# A minibinder on the phage XkdN-like tail assembly chaperone

The surface this binder covers on the phage XkdN-like tail assembly chaperone (TAC) is mostly helical, with aromatic and aliphatic side chains among charged ones and a short, exposed loop alongside.

Target sequence: MSEKNVNLIDLLLSKDRDDFLVKKEEIEIDSLSRMFNQPFIIEMRRMSLEQEAELEEYGYKLKMADKGKLEMAENNRMRKLLTLVYSVFYNGEALFKNKELISKFKVGTPTDLVLVLLTPDEIDLLYAAYDNLINNIPKEDEIKN

Starting binder, 70 residues: SEPISEEDAERLLRVFGKYAGENAREIGRERVLGPDATPIDSYIYLRDFVDFYEEENPELKALFEEIYLN

The binder's third helix runs from target Y58, L62 and M78 across to K97, K99 and I102, while its first two helices meet the target's K106–T109 loop. All structures and outcomes here are computed predictions, untested by experiment. Each variant is made from, and compared with, the best design so far, which I call the template.

## D41L

Binder D41, early in helix 3, hydrogen-bonds to target N76 and rests against M78. Predicted binding under D41L is impaired, and the template stays. The variant cannot be placed reliably on the target, so I can only suggest that a bulky hydrophobe sits poorly beside the polar N76.

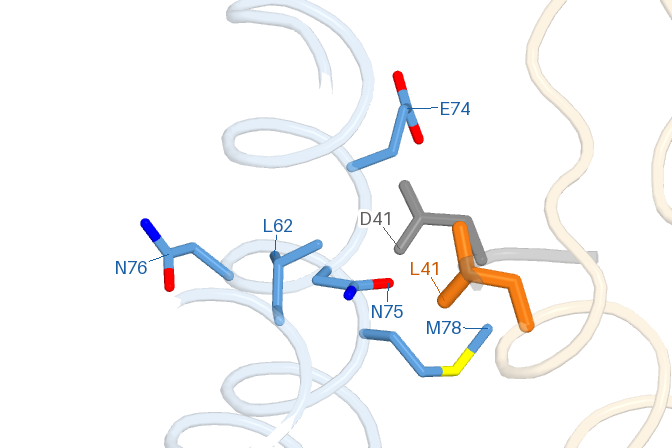
D41L near target N76 and M78, with the old side chain in gray, the new one in orange and target residues in blue. Here and below, any dashes link polar atoms that lie close in one sampled model; the description keeps to bonds found in a majority of the models.

## Y53V

Binder Y53, further along helix 3, only grazes target I102 and G108. Y53V is expected to lower affinity sharply, so the tyrosine is kept. No dependable binding mode emerges, and such light contacts do not explain so large a loss. Perhaps the ring supports the binder's own fold, or the β-branched valine unsettles the helix.

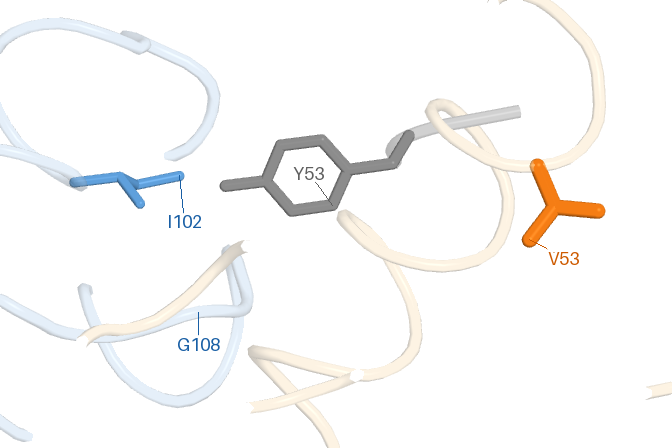
Y53V laid onto the earlier design's pose, with target I102 and G108.

## F52W

Binder F52, in helix 3, nestles among target K97, K99, I102 and P110. As I read the prediction, F52W is a heavy loss for binding, and it is dropped. The resulting complex is too uncertain to inspect, but a recess that fits a phenyl ring may well lack room for an indole.

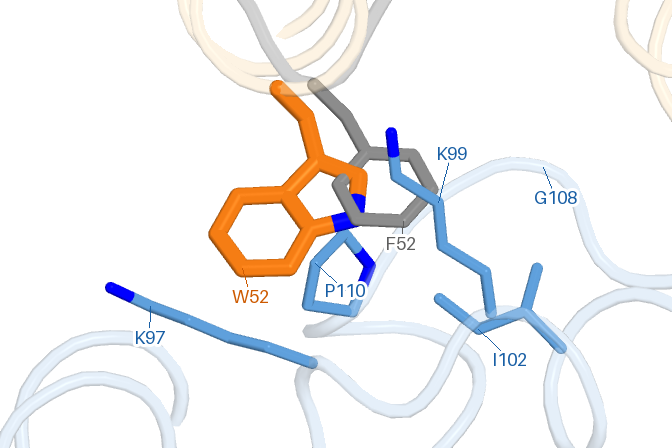
F52W among target K97, K99, I102 and P110.

## N23S

In helix 2, binder N23 hydrogen-bonds to the backbone of target K106. N23S likely makes for a looser binder in the model, leaving the template unchanged. There is no trustworthy pose to read. Serine may cover this part of the loop less well, or leave the local helix more flexible.

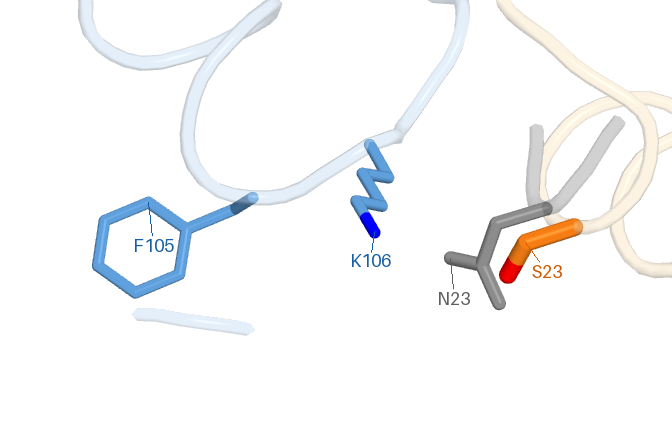
N23S beside target F105 and K106.

## F49A

Binder F49, in the middle of helix 3, brushes target G108 and T109. In the F49A variant, the modelled association is far stronger, and this becomes the template.

Alanine itself hardly reaches T109, but binder Y53 now hydrogen-bonds to the backbone of target G108, and binder I40 and D41 both engage target Y58. I infer that the ring was in the way, and that removing it lets the helix settle against the target.

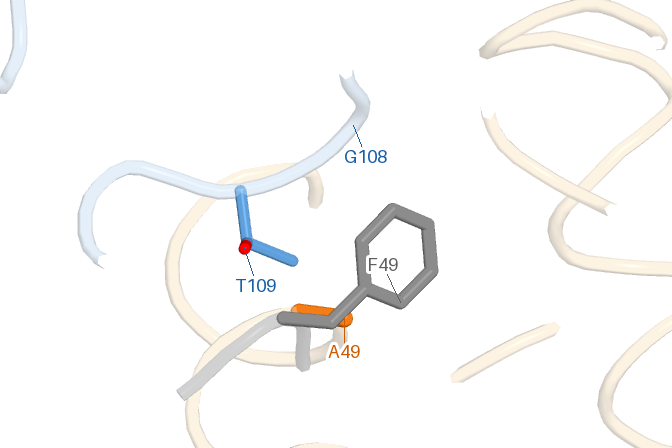
F49A with target G108 and T109.

## A49H

Now consider A49H, which replaces that alanine and its glancing contact with target T109. It worsens predicted binding greatly, so alanine stays. The histidine makes its own hydrogen bond to the target G108 backbone, but binder Y53 loses its bond and packing there and meets target K99 instead. A ring at 49 seems to displace a more useful neighbour.

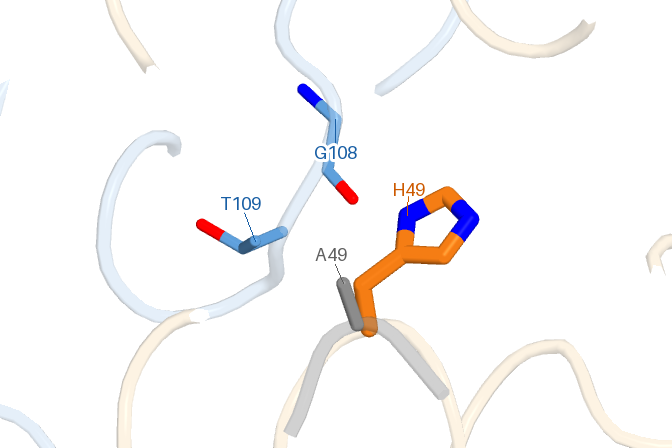
A49H with target G108 and T109.

## E2Y

Binder E2, in the N-terminal loop, has no lasting contact with the target. Computed binding under E2Y is improved, and the edit joins F49A in the template.

The tyrosine lies against target K61. Binder Y43 also gains packing on target Y58, and binder D48 on target P110 and T111. In exchange, binder I40 and D41 let go of Y58, and binder R47 loses a salt bridge to target E54. The benefit may come from this reseating as much as from the ring covering the lysine's aliphatic stem.

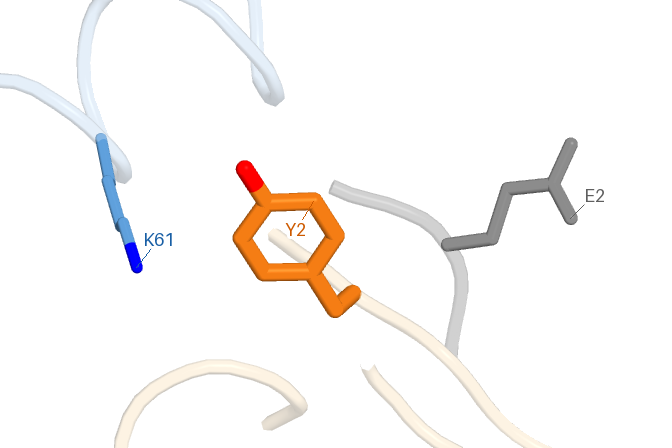
E2Y near target K61, with the old binder laid onto the new pose.

## D48E

Binder D48, in helix 3, sits against target P110 and T111 and hydrogen-bonds to the side chain and backbone of T111. D48E is expected to raise affinity, and it is carried forward.

Glutamate keeps those interactions, reaches target L82 and T109, and hydrogen-bonds to the latter. Binder R31 also picks up a hydrogen bond to T111. The extra methylene probably positions the carboxylate better among these donors while adding some nonpolar contact.

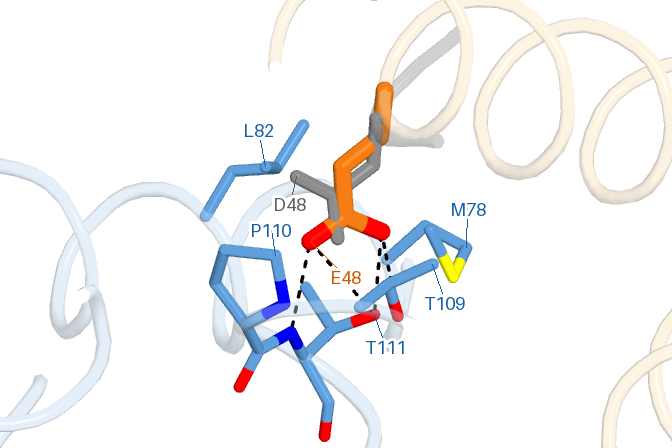
D48E with target L82, T109, P110 and T111.

## Y45I

Binder Y45, in helix 3, leans on target T109 and D112 and hydrogen-bonds to the aspartate. To my eye, the prediction makes Y45I a major loss, and the template keeps its tyrosine. Isoleucine finds no stable partner, and binder D41 slips off target M78. It presumably lacks both the reach and the hydroxyl that this polar spot calls for.

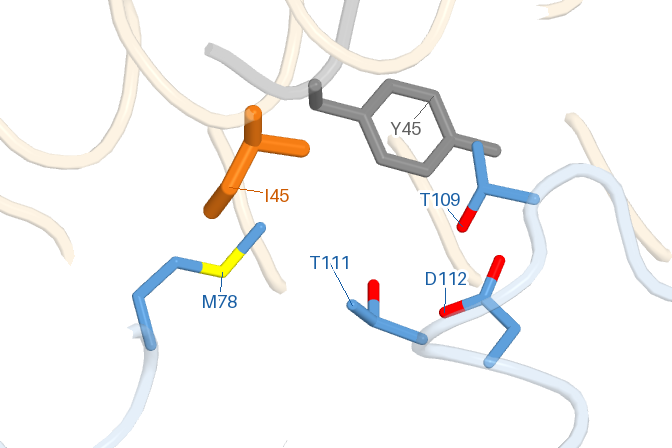
Y45I near target M78, T109 and D112.

## A24L

Binder A24, in helix 2, sits against target V107. A24L likely gives a much looser binder by the calculation, and is set aside. Leucine touches both V107 and G108, and binder Y2 and R47 gain contacts elsewhere. However, binder N23 loses its hold on target K106, and binder I27 leaves V107. The larger side chain appears to prop helix 2 away from the loop.

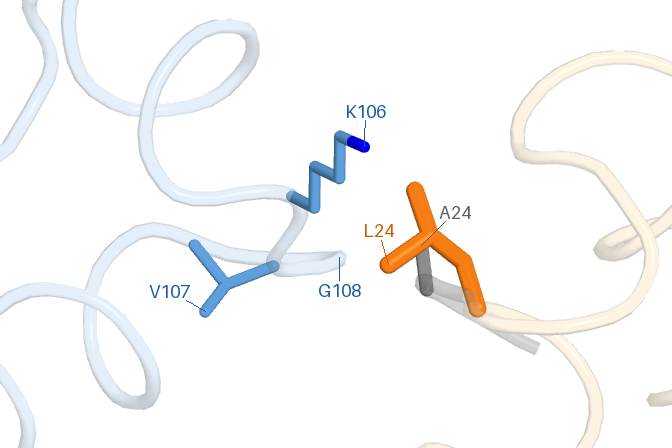
A24L with target K106, V107 and G108.

## I40V

Binder I40, near the start of helix 3, contacts target L62. In the I40V variant, the predicted association is about as strong as in the template, which stands. Valine touches target K61 as well as L62, so the smaller hydrophobe seems to suffice.

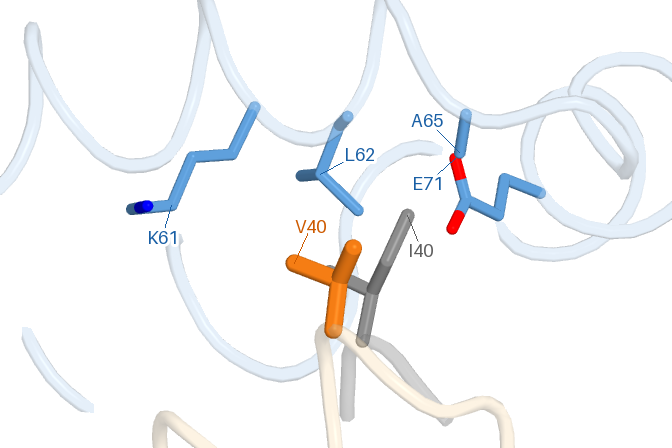
I40V near target K61 and L62.

## N23P

Take N23P, at a binder asparagine that both lies against target K106 and hydrogen-bonds to its backbone. The edit tends to leave modelled binding alone and is not adopted.

Proline keeps the packing without the hydrogen bond, so losing that bond is unlikely to be the whole story for N23S. Proline may compensate through rigidity, though serine was tried on an earlier template.

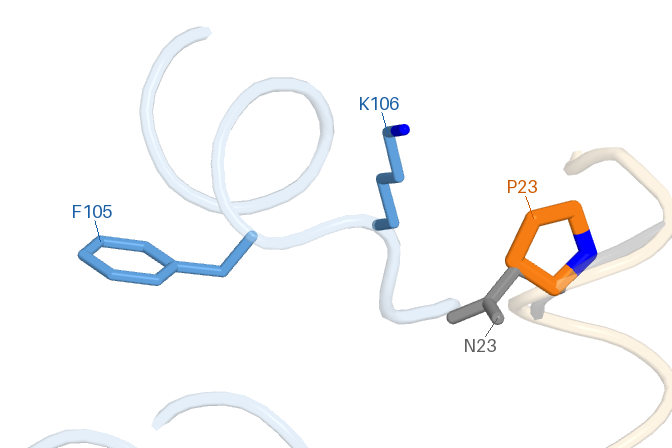
N23P beside target F105 and K106.

## D41A

Binder D41 still hydrogen-bonds to target N76 and touches M78. Predicted binding under D41A is essentially preserved, and the template is unchanged. Alanine meets target E74, its backbone hydrogen-bonds to target N75, and binder T38 settles on target E71 and E74. These contacts may offset the lost ones. The carboxylate thus looks dispensable here, which suggests that leucine's trouble in the starting design was its bulk.

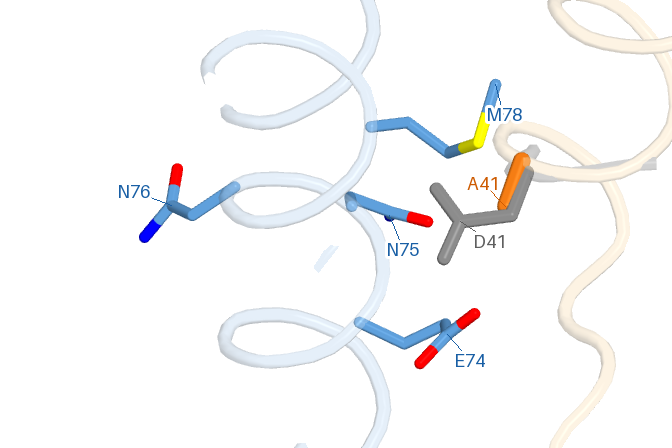
D41A with target E74, N75, N76 and M78.

## Y43L

Binder Y43, in helix 3, lies across target Y58 and K61. Y43L is expected to leave affinity roughly intact and is not taken up. Leucine makes no persistent target contact, and binder D41 loses its hydrogen bond to target N76. Apparently these interactions contribute little overall.

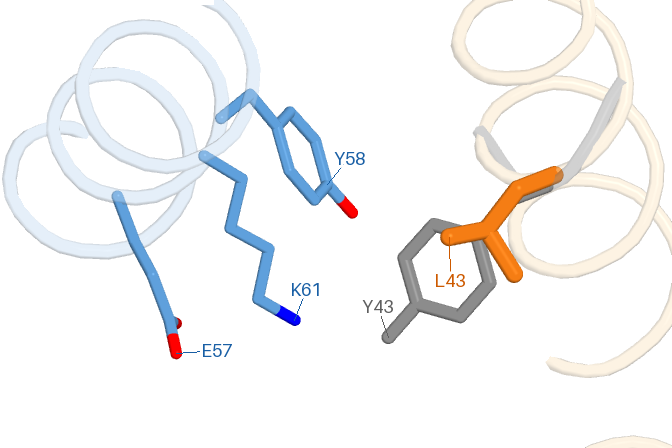
Y43L near target E57, Y58 and K61.

## A49K

A49K puts a long, charged side chain where the binder's alanine just skims target T109. I read the computed result as a severe loss, so alanine remains.

Lysine packs against T109 and forms a salt bridge with target D112, yet binder F16, R31 and D41 lose contacts with target T109, T111 and N76, respectively. Binder R47 also ends up near the like-charged target K61. As with phenylalanine and histidine, bulk here seems to cost more than it brings.

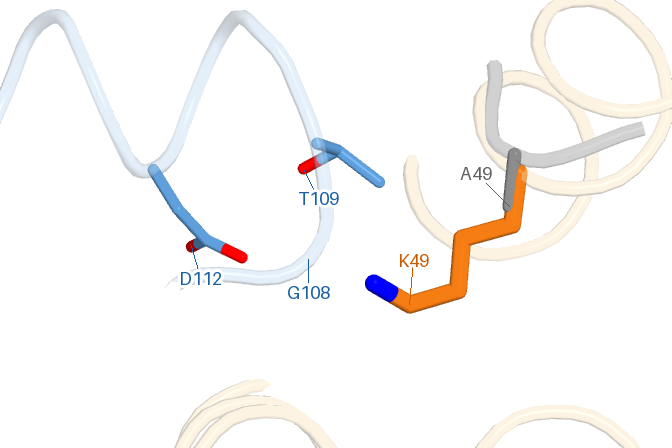
A49K with target G108, T109 and D112.

## I40L

I40L moves the branch point of the binder side chain resting on target L62. In the model, it likely makes the binder neither tighter nor looser, and isoleucine is retained. Like valine, leucine touches target K61 and L62, suggesting that exact shape matters little here.

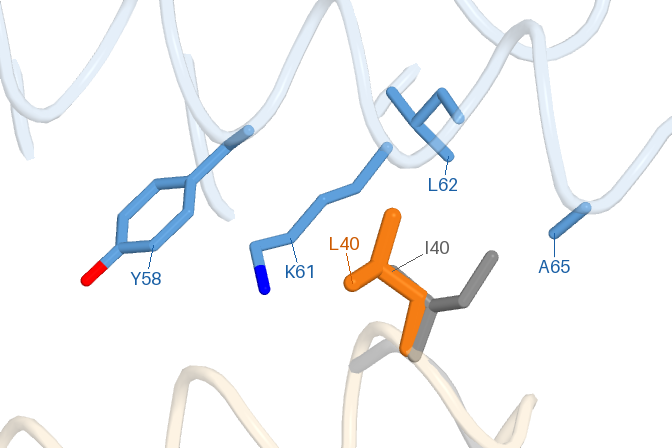
I40L near target Y58, K61, L62 and A65.

## E2Y/D48E/F49A

The best design overall carries E2Y/D48E/F49A. It is predicted to bind far better than the start, with a confidently modelled interface.

Final sequence: SYPISEEDAERLLRVFGKYAGENAREIGRERVLGPDATPIDSYIYLREAVDFYEEENPELKALFEEIYLN

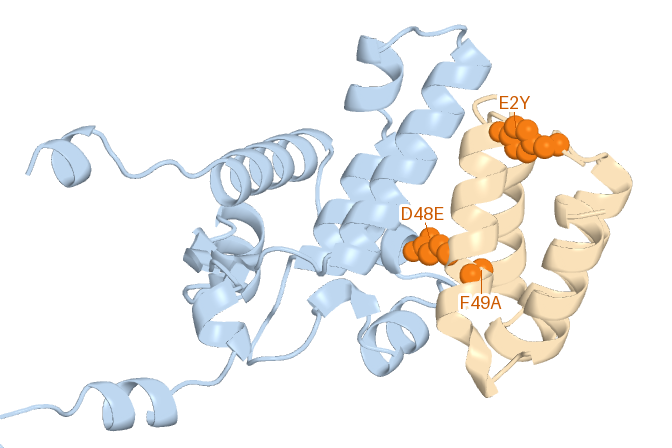
The final complex, with the target in pale blue, the binder in pale orange and the E2Y/D48E/F49A side chains as orange spheres.

## What this target wants from a binder

The predictions favor a close fit around target K106–D112. On binder helix 3, that means a tyrosine at 45 to reach target D112, a glutamate at 48 to bond with T109 and T111, and a small residue at 49. It also means a phenylalanine at 52 against target I102 and P110, and a tyrosine at 53 for the G108 backbone. On helix 2, they favor alanine at 24 and either asparagine or proline at 23. A tyrosine at binder position 2 helps, perhaps indirectly.

The early part of helix 3 is more forgiving, accepting valine or leucine at 40, alanine at 41 and leucine at 43. The predictions argue against leucine at 41, serine at 23, tryptophan at 52 and β-branched replacements for the tyrosines at 45 and 53. They strongly disfavor bulk at 24 and 49, where a larger side chain can gain contacts of its own while its neighbours lose theirs.